The target is a solute-binding protein family 3/N-terminal domain-containing protein from Aeromonas, possibly a single domain of it: MHIRYPVTPSATYRPRSSLRLLATLFALSLLPGATVQSAVIITGELPPYSSATLANGGELASKVLTTLKAAGHPDLRVSYQPWPRGLKNIELGNAIAAFPFTWTNERSNSLLFSTPIAFDIQSWYTTPDKKGLESPPWQQKTACVPKGWFSDAIERVTIEQKLIVRTTNRLNQCVELLKKGKVDLVPINDTSKKNLSEEDNAALYRLSLFRQNVTFYLVTARNEEGEMFIRDFNKEWMTPAN

The starting design is a 67-residue minibinder: SYYEEFKNDEEFKRFIKVMIELLKTGKGNTLKEMLEEAKKNGFNLTEEEFKKYHEMFIEYMKEKQKR

The two are predicted to dock like this:
Amino acid sequence: MHIRYPVTPSATYRPRSSLRLLATLFALSLLPGATVQSAVIITGELPPYSSATLANGGELASKVLTTLKAAGHPDLRVSYQPWPRGLKNIELGNAIAAFPFTWTNERSNSLLFSTPIAFDIQSWYTTPDKKGLESPPWQQKTACVPKGWFSDAIERVTIEQKLIVRTTNRLNQCVELLKKGKVDLVPINDTSKKNLSEEDNAALYRLSLFRQNVTFYLVTARNEEGEMFIRDFNKEWMTPAN
Amino acid sequence: SYYEEFKNDEEFKRFIKVMIELLKTGKGNTLKEMLEEAKKNGFNLTEEEFKKYHEMFIEYMKEKQKR
């Protein structure tokens, strides 16, 4: 990966003044564009928050992009990626930011996090005929978790309850497997559940165990560009809308 | 919850102000960074006590964003 700033020095070398050479070199070292890797912002499929097929990209995506435009970042290209790929691309410097992500100790080693941008509740769901799952343990039961949906809380439950984990690309695929009896459990954010069809919602039974609060963030690489991007975002996000 | 008990506490309100100003600088990304800023502003908190304050701060942010 190469940072390029295609700047030909505008000053011609003149042996009369070393100050022009120093000023030119100093000015080049101060040019902000040399450190920008990409005008790309990453998100993924998490309707109604964010989706390539939703109006204005989804409820949260719309708010984030509107805030960034007001914060002086109007020309970002939105790239929808699988969550693990998106996270890796931020860490590699291939995009300026990504959203939404939960905070984890591991992520905080390489990423900077904005102010909270959304709050949710994650519950575990089964079908009504499996109400017996209100009584733990869930040993040898199968959980379906969409790719990139793991949080520290979801992972902890899968380990502590000794669940067999199956993944899909999208939530609705997990719900179809659940309805067919191919998996026993699906962790679903309450906001994501509201975006399911009436038929899918009617097939779900909410378990009372292991409900968790979820806090979502915008993330950047852990560097000065990311810190400045988050500063601009946070200031605008926390400004009262009146 | 602890937030409902402490939301009008003057020390906690001062904590909120300090954390909001930190976030406006683009910092406050880890408990360590937030704890260090709290210490600079005269809070004498262990990591365990700070975790409680941070949880209450998240509830504060949630309440503010419901508007």

Let's get to know the site. On the target, a helix presents Glu227, Arg231, Asn234, Lys235, Trp237 and Met238. Alongside it runs a stretch of strand and loop from Leu112 to Phe119, and Trp103, Asn105, Ser108 and Arg222 extend the surface. The binder meets it mainly with helix 2, the loop leading into helix 3, and helix 4.

Each variant makes a change to the best design so far, which we'll call the template. All the structures and binding effects we discuss are computed predictions, and none is a measurement.

## Variant 1: L23R

We begin in binder helix 2, where Leu23 rests against the target's Thr115 and Met238, with a backbone hydrogen bond to Asn234. The model says L23R greatly weakens the interface with the target. No reliable bound arrangement emerges. A likely reason is that arginine brings a long, charged side chain into a partly buried spot that suits a compact hydrocarbon.

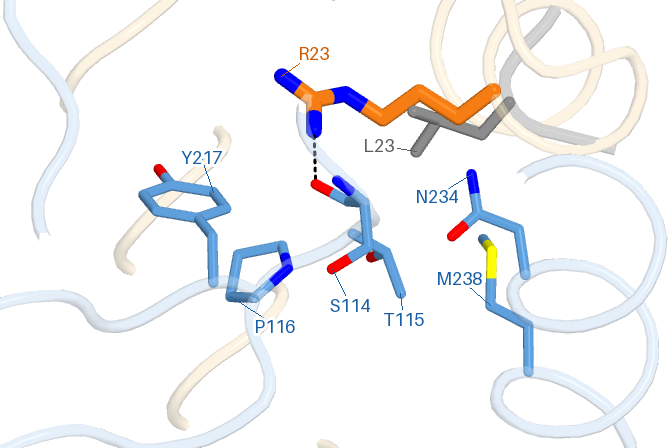
L23R, with the old side chain in gray, the new one in orange, and target residues including Thr115, Asn234 and Met238 in blue. In every panel, a dashed line is a polar contact in that particular model; the discussion ignores those that don't recur across predictions.

## Variant 2: K62W

Over in binder helix 4, Lys62 lies against the target's Phe119. Following K62W, the complex is predicted to be much less stable. The binder's placement becomes uncertain, so we can only infer why. Lysine can lay its flexible stem along an aromatic ring while keeping its charge in water, and a rigid indole may not fit the same space.

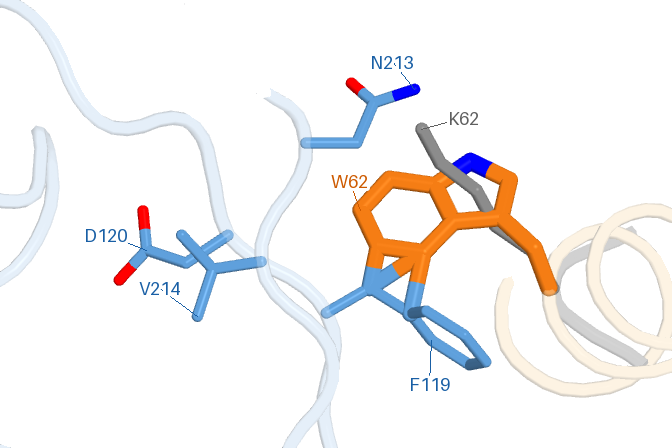
K62W near the target's Phe119, Asp120, Asn213 and Val214.

## Variant 3: K24W

Lys24, in binder helix 2, touches Lys235 and Met238 on the target helix. The verdict on K24W: probable impairment, and a large one. There is no trustworthy pose from which to read new contacts. Tryptophan may simply be too bulky where these two helices meet.

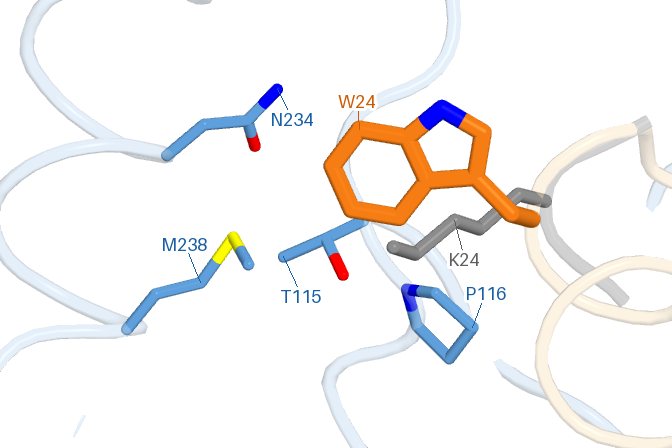
K24W, with the old binder overlaid on the new pose, near the target's Thr115, Pro116, Asn234 and Met238.

## Variant 4: K27M

In the binder's loop, Lys27 leans on the target's Glu227 and forms a salt bridge with it. For the K27M variant, binding probably deteriorates. Met27 finds no lasting partner, although the binder's Thr30 picks up a contact with the target's Ser108. Methionine has much of lysine's reach without its charge, so the lost salt bridge is the natural suspect.

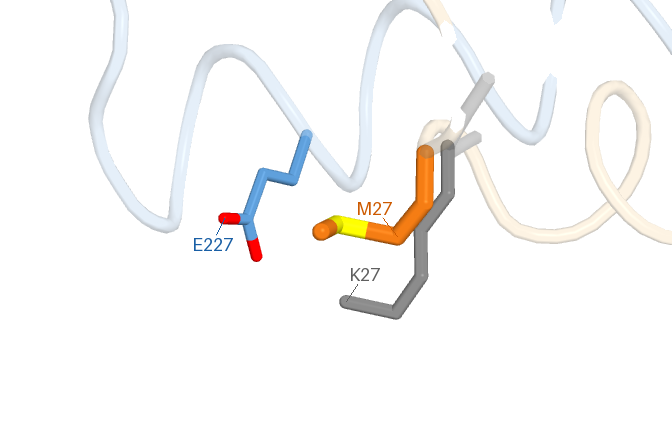
K27M beside the target's Glu227.

## Variant 5: Q65L

Gln65, late in binder helix 4, hydrogen-bonds to the backbone of the target's Pro116 and sits against Phe119 and Trp237. Under Q65L, predicted binding is far worse. The model cannot place the binder with any certainty. Leucine might suit the aromatic neighbours, but its side chain cannot hydrogen-bond, which suggests that the glutamine amide helps locate this end of the helix.

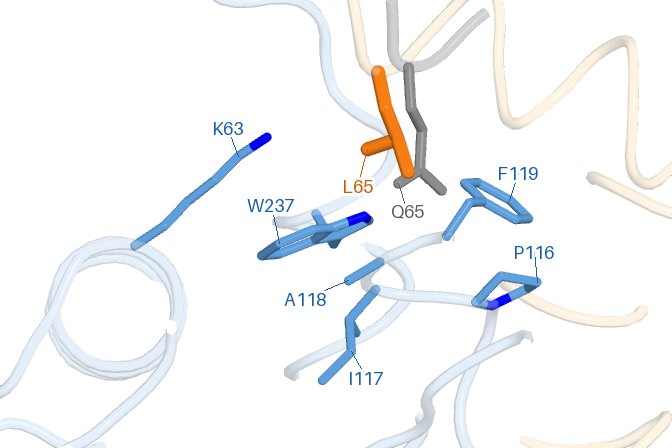
Q65L among target residues including Pro116, Phe119 and Trp237.

## Variant 6: K62M

We return to the binder's Lys62 and its contact with the target's Phe119. The model says K62M sharply weakens the interface. It offers no dependable geometry for the complex. Methionine is slender and flexible, so bulk alone is unlikely to explain this position, and lysine's charged tip may matter even though it shows no salt bridge.

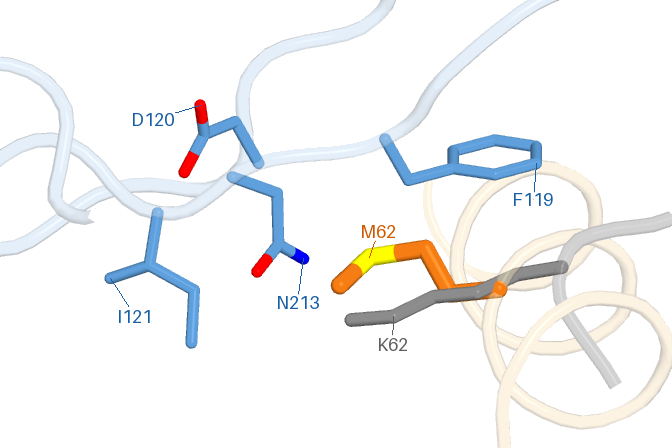
K62M near the target's Phe119, Asp120, Ile121 and Asn213.

## Variant 7: G26D

Gly26, in the binder's loop, only grazes the target's Glu227, Ile230 and Arg231. Following G26D, the complex is expected to be far less stable. No convincing binding mode appears. Glycine may allow a turn that other residues make poorly, or the new carboxylate may be repelled by Glu227. We can't separate those explanations here.

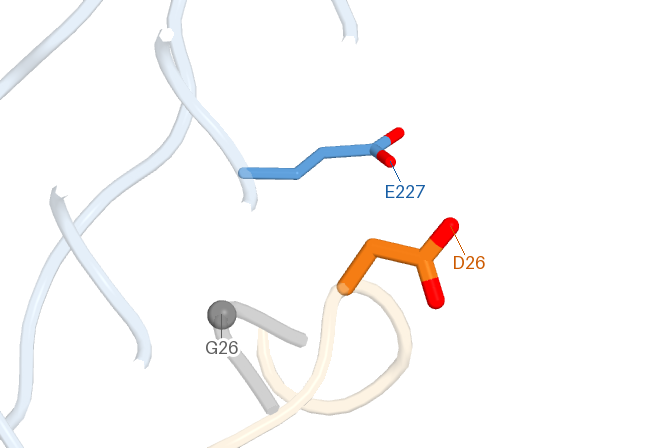
G26D, with the old binder overlaid on the new pose, near the target's Glu227.

## Variant 8: L23I

Now the binder's Leu23, seated on the target's Thr115 and Met238, becomes its isomer. The call on L23I: probable impairment, by a wide margin. The bound pose is too uncertain to interpret. Size and hydrophobicity hardly change, so shape is the likely issue. Isoleucine branches right next to the backbone, which alters packing and suits a helix less well.

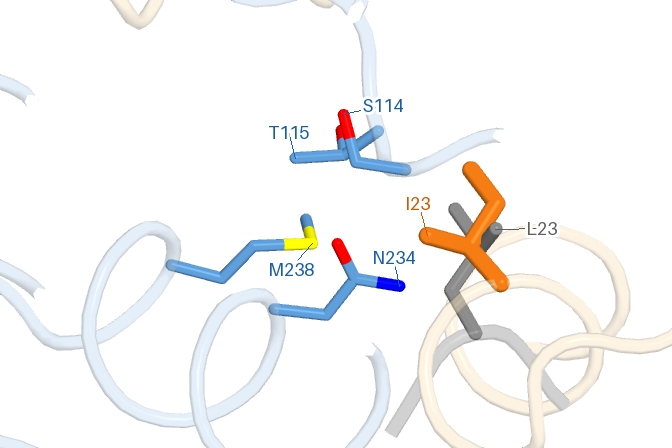
L23I beside the target's Ser114, Thr115, Asn234 and Met238.

## Variant 9: K62F

Here phenylalanine replaces the binder's Lys62, next to the ring of the target's Phe119. For the K62F variant, binding probably deteriorates severely. We get no well-defined complex, and so no evidence of ring stacking. Tryptophan, methionine and phenylalanine all remove the charge, consistent with a role for it that the contacts alone don't reveal.

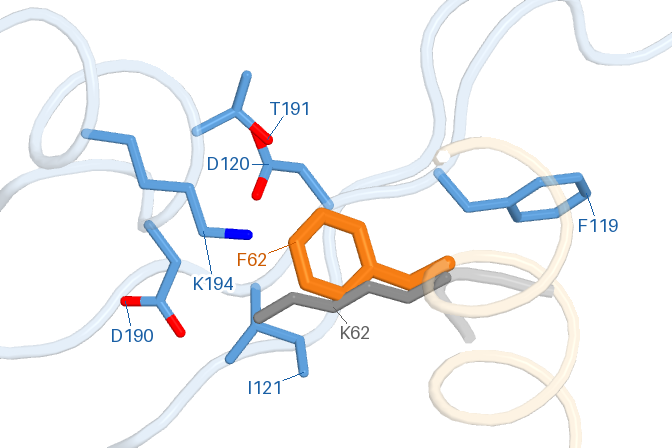
K62F, with the old binder overlaid on the new pose, near target residues including Phe119, Asp120 and Ile121.

## Variant 10: L23S

Next, serine takes the place of the binder's Leu23 against the target's Thr115 and Met238. Under L23S, computed binding is worse, though the drop is smaller than with arginine or isoleucine. The binder's position is again unresolved. Serine presumably gives up leucine's packing, but leaving space may cost less than filling it awkwardly.

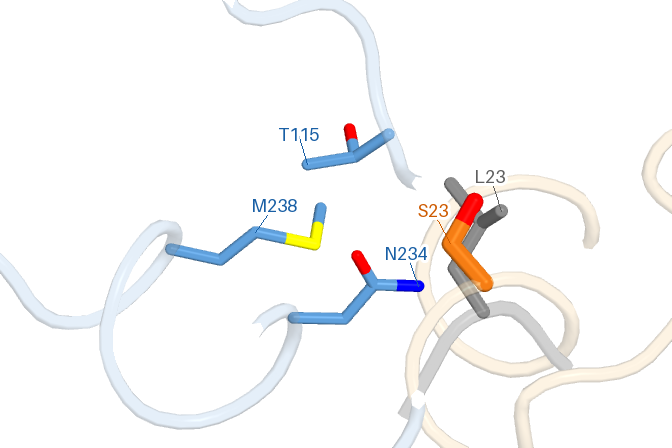
L23S beside the target's Thr115, Asn234 and Met238.

## Variant 11: N29F

Asn29, in the binder's loop, nestles against the target's Leu112 and Phe113. Its side chain hydrogen-bonds to the backbone of Phe113, and its own backbone bonds to the target's Trp103. The model says N29F weakens the interface dramatically. No credible pose remains. A phenyl ring cannot replace the amide's hydrogen bond, and it may also crowd the loop away from the target strand.

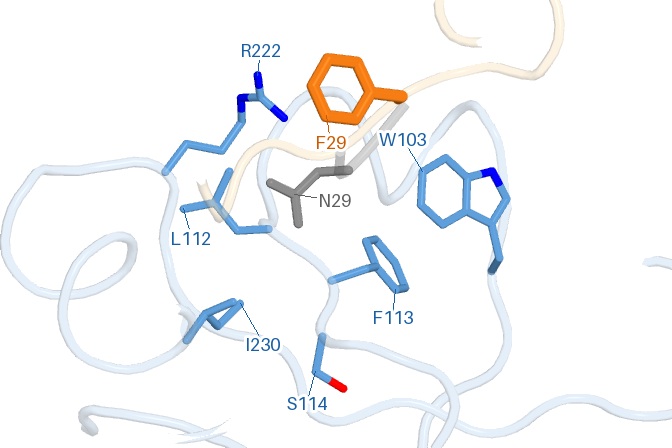
N29F among target residues including Trp103, Leu112 and Phe113.

## Variant 12: K24L

Back in helix 2, leucine replaces the binder's Lys24, which touches the target's Lys235 and Met238. Following K24L, the complex is predicted to be much more stable. Leu24 touches the same residues, so the gain probably lies in the chemistry of the contact. Leucine removes a positive charge beside Lys235 and offers hydrocarbon to that lysine's stem and to Met238, without tryptophan's bulk. This variant becomes the template.

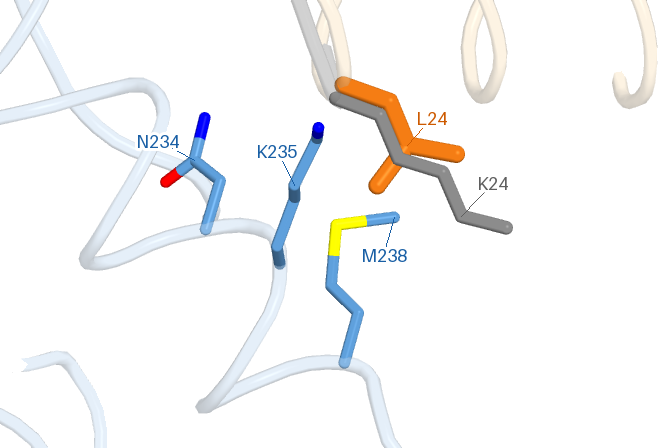
K24L beside the target's Asn234, Lys235 and Met238.

## Variant 13: R67K

Arg67 is the binder's C-terminal residue and has no persistent contact with the target. The verdict on R67K: probable improvement. Lys67 has no such contact either, so the interface doesn't explain the result. The template now carries K24L/R67K.

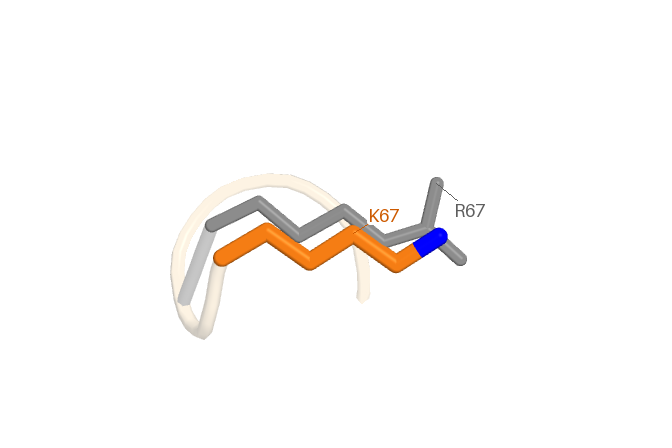
R67K, with no target residue close enough to be drawn.

## Variant 14: L31P

At the start of binder helix 3, Leu31 lies on the target's Trp103 and makes a backbone hydrogen bond to Asn105. For the L31P variant, binding probably persists about unchanged. Pro31 still touches Trp103, but the hydrogen bond disappears, as expected for a residue with no backbone NH. Proline often sits comfortably at the start of a helix, which may offset the loss. The template keeps leucine.

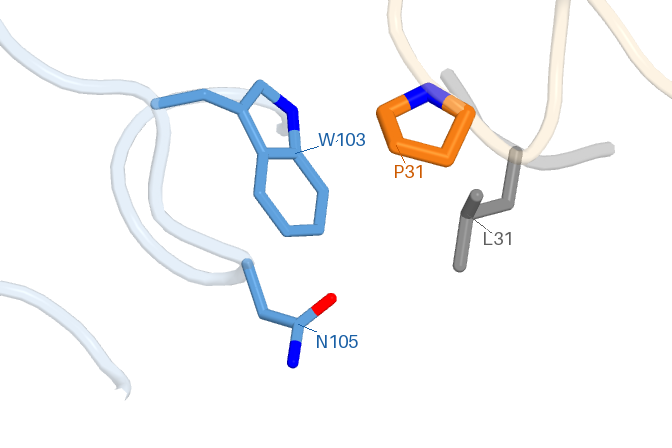
L31P beside the target's Trp103 and Asn105.

## Variant 15: K66E

This change reverses the charge of Lys66, which ends binder helix 4 and has no regular partner on the target. Under K66E, modelled binding is essentially unaffected. Glu66 also stays unengaged, while the binder's Thr30 gains a contact with the target's Trp103. Position 66 probably faces solvent, where either charge will do. We keep the template as it is.

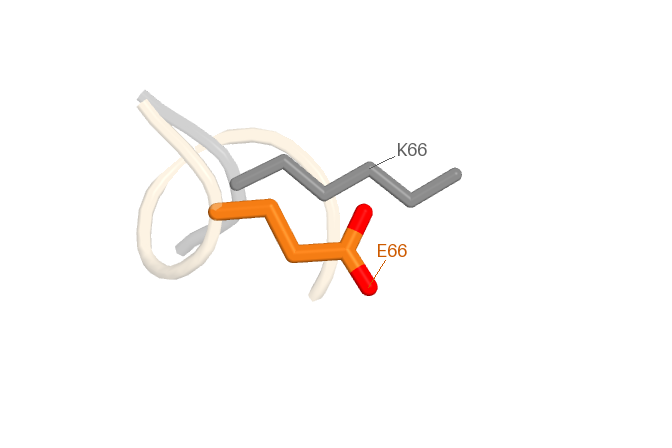
K66E, with no target residue near enough to show.

## Variant 16: L23V

Valine now replaces the binder's Leu23, the partner of the target's Thr115, Asn234 and Met238. The model says L23V greatly weakens the interface. Yet Val23 keeps those contacts, including the backbone hydrogen bond, and adds packing against Asn234. The binder's Asn29 also regains packing against the target's Leu112 and Phe113. The contacts therefore don't explain the loss, but valine shares isoleucine's branch beside the backbone, which again suggests a problem of shape or helix stability.

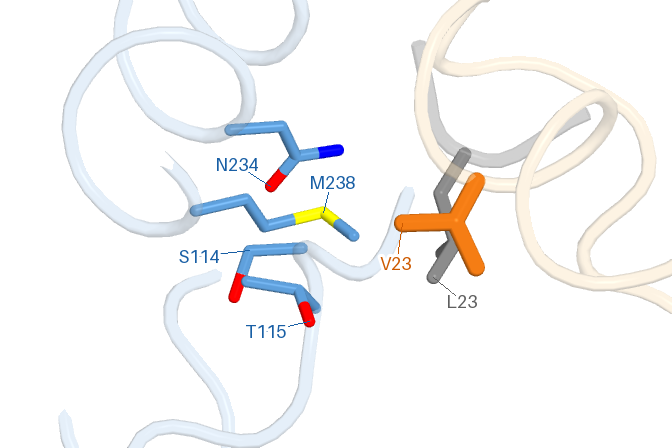
L23V beside the target's Ser114, Thr115, Asn234 and Met238.

## Variant 17: L23N

Asparagine puts an amide where the binder's Leu23 meets the target's Thr115 and Met238. Following L23N, the complex is predicted to be less stable. Asn23 touches both, keeps the backbone bond to Asn234 and adds a hydrogen bond to Thr115, while the binder's Thr30 reaches the target's Asn109. The new bond probably doesn't repay the cost of burying a polar group. Asparagine does branch where leucine does, which may be why it costs less than valine. The template keeps Leu23.

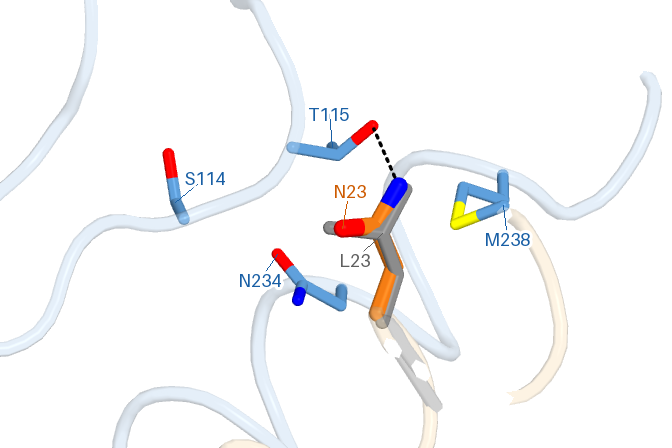
L23N beside the target's Ser114, Thr115, Asn234 and Met238.

## What this target wants

The best design of the series is K24L/R67K: SYYEEFKNDEEFKRFIKVMIELLLTGKGNTLKEMLEEAKKNGFNLTEEEFKKYHEMFIEYMKEKQKK

It is predicted to bind far better than the starting design, and its interface is modelled with confidence.

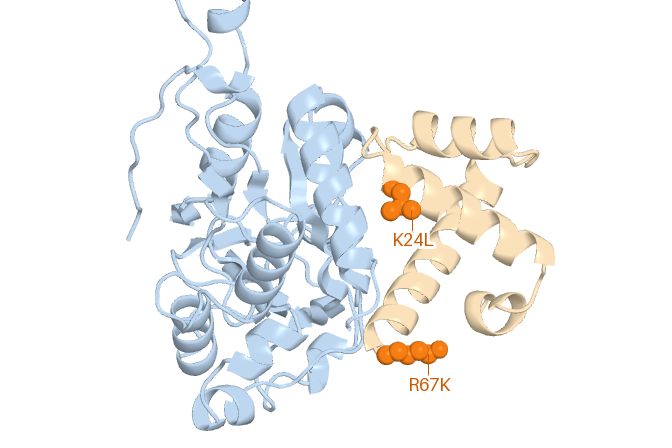
The whole final complex, with the target in pale blue, the binder in pale orange and the side chains changed by K24L/R67K as orange spheres.

So what should we take away? Against the target helix, the predictions favor medium-sized aliphatic side chains on binder helix 2: Ile20 on the target's Met238, Leu23 on Thr115 and Met238, and Leu24 on Lys235. Leucine at 24 brings the largest predicted gain, and at 23 it outperforms every alternative tried.

In the binder's loop, they favor glycine at 26, asparagine at 29 to bond with the target's Phe113 backbone, and lysine at 27, although its salt bridge is absent from the final model. In binder helix 4, they favor lysine at 62 against the target's Phe119 and glutamine at 65 to bond with the Pro116 backbone. The binder's Glu33 pairs with the target's Arg222, and its Ile58 and Met61 cover Phe119 and Pro116 respectively, but like Ile20 these are never varied. Binder position 31 tolerates proline, 66 tolerates a reversed charge, and 67 prefers lysine to arginine for no visible reason.

Finally, the predictions argue against charged, polar or beta-branched residues at binder position 23, large aromatics at 24 and 29, and aspartate at 26. They also argue against trading the polar side chains at 27, 62 and 65 for hydrophobic ones, even where the neighbour on the target is an aromatic ring.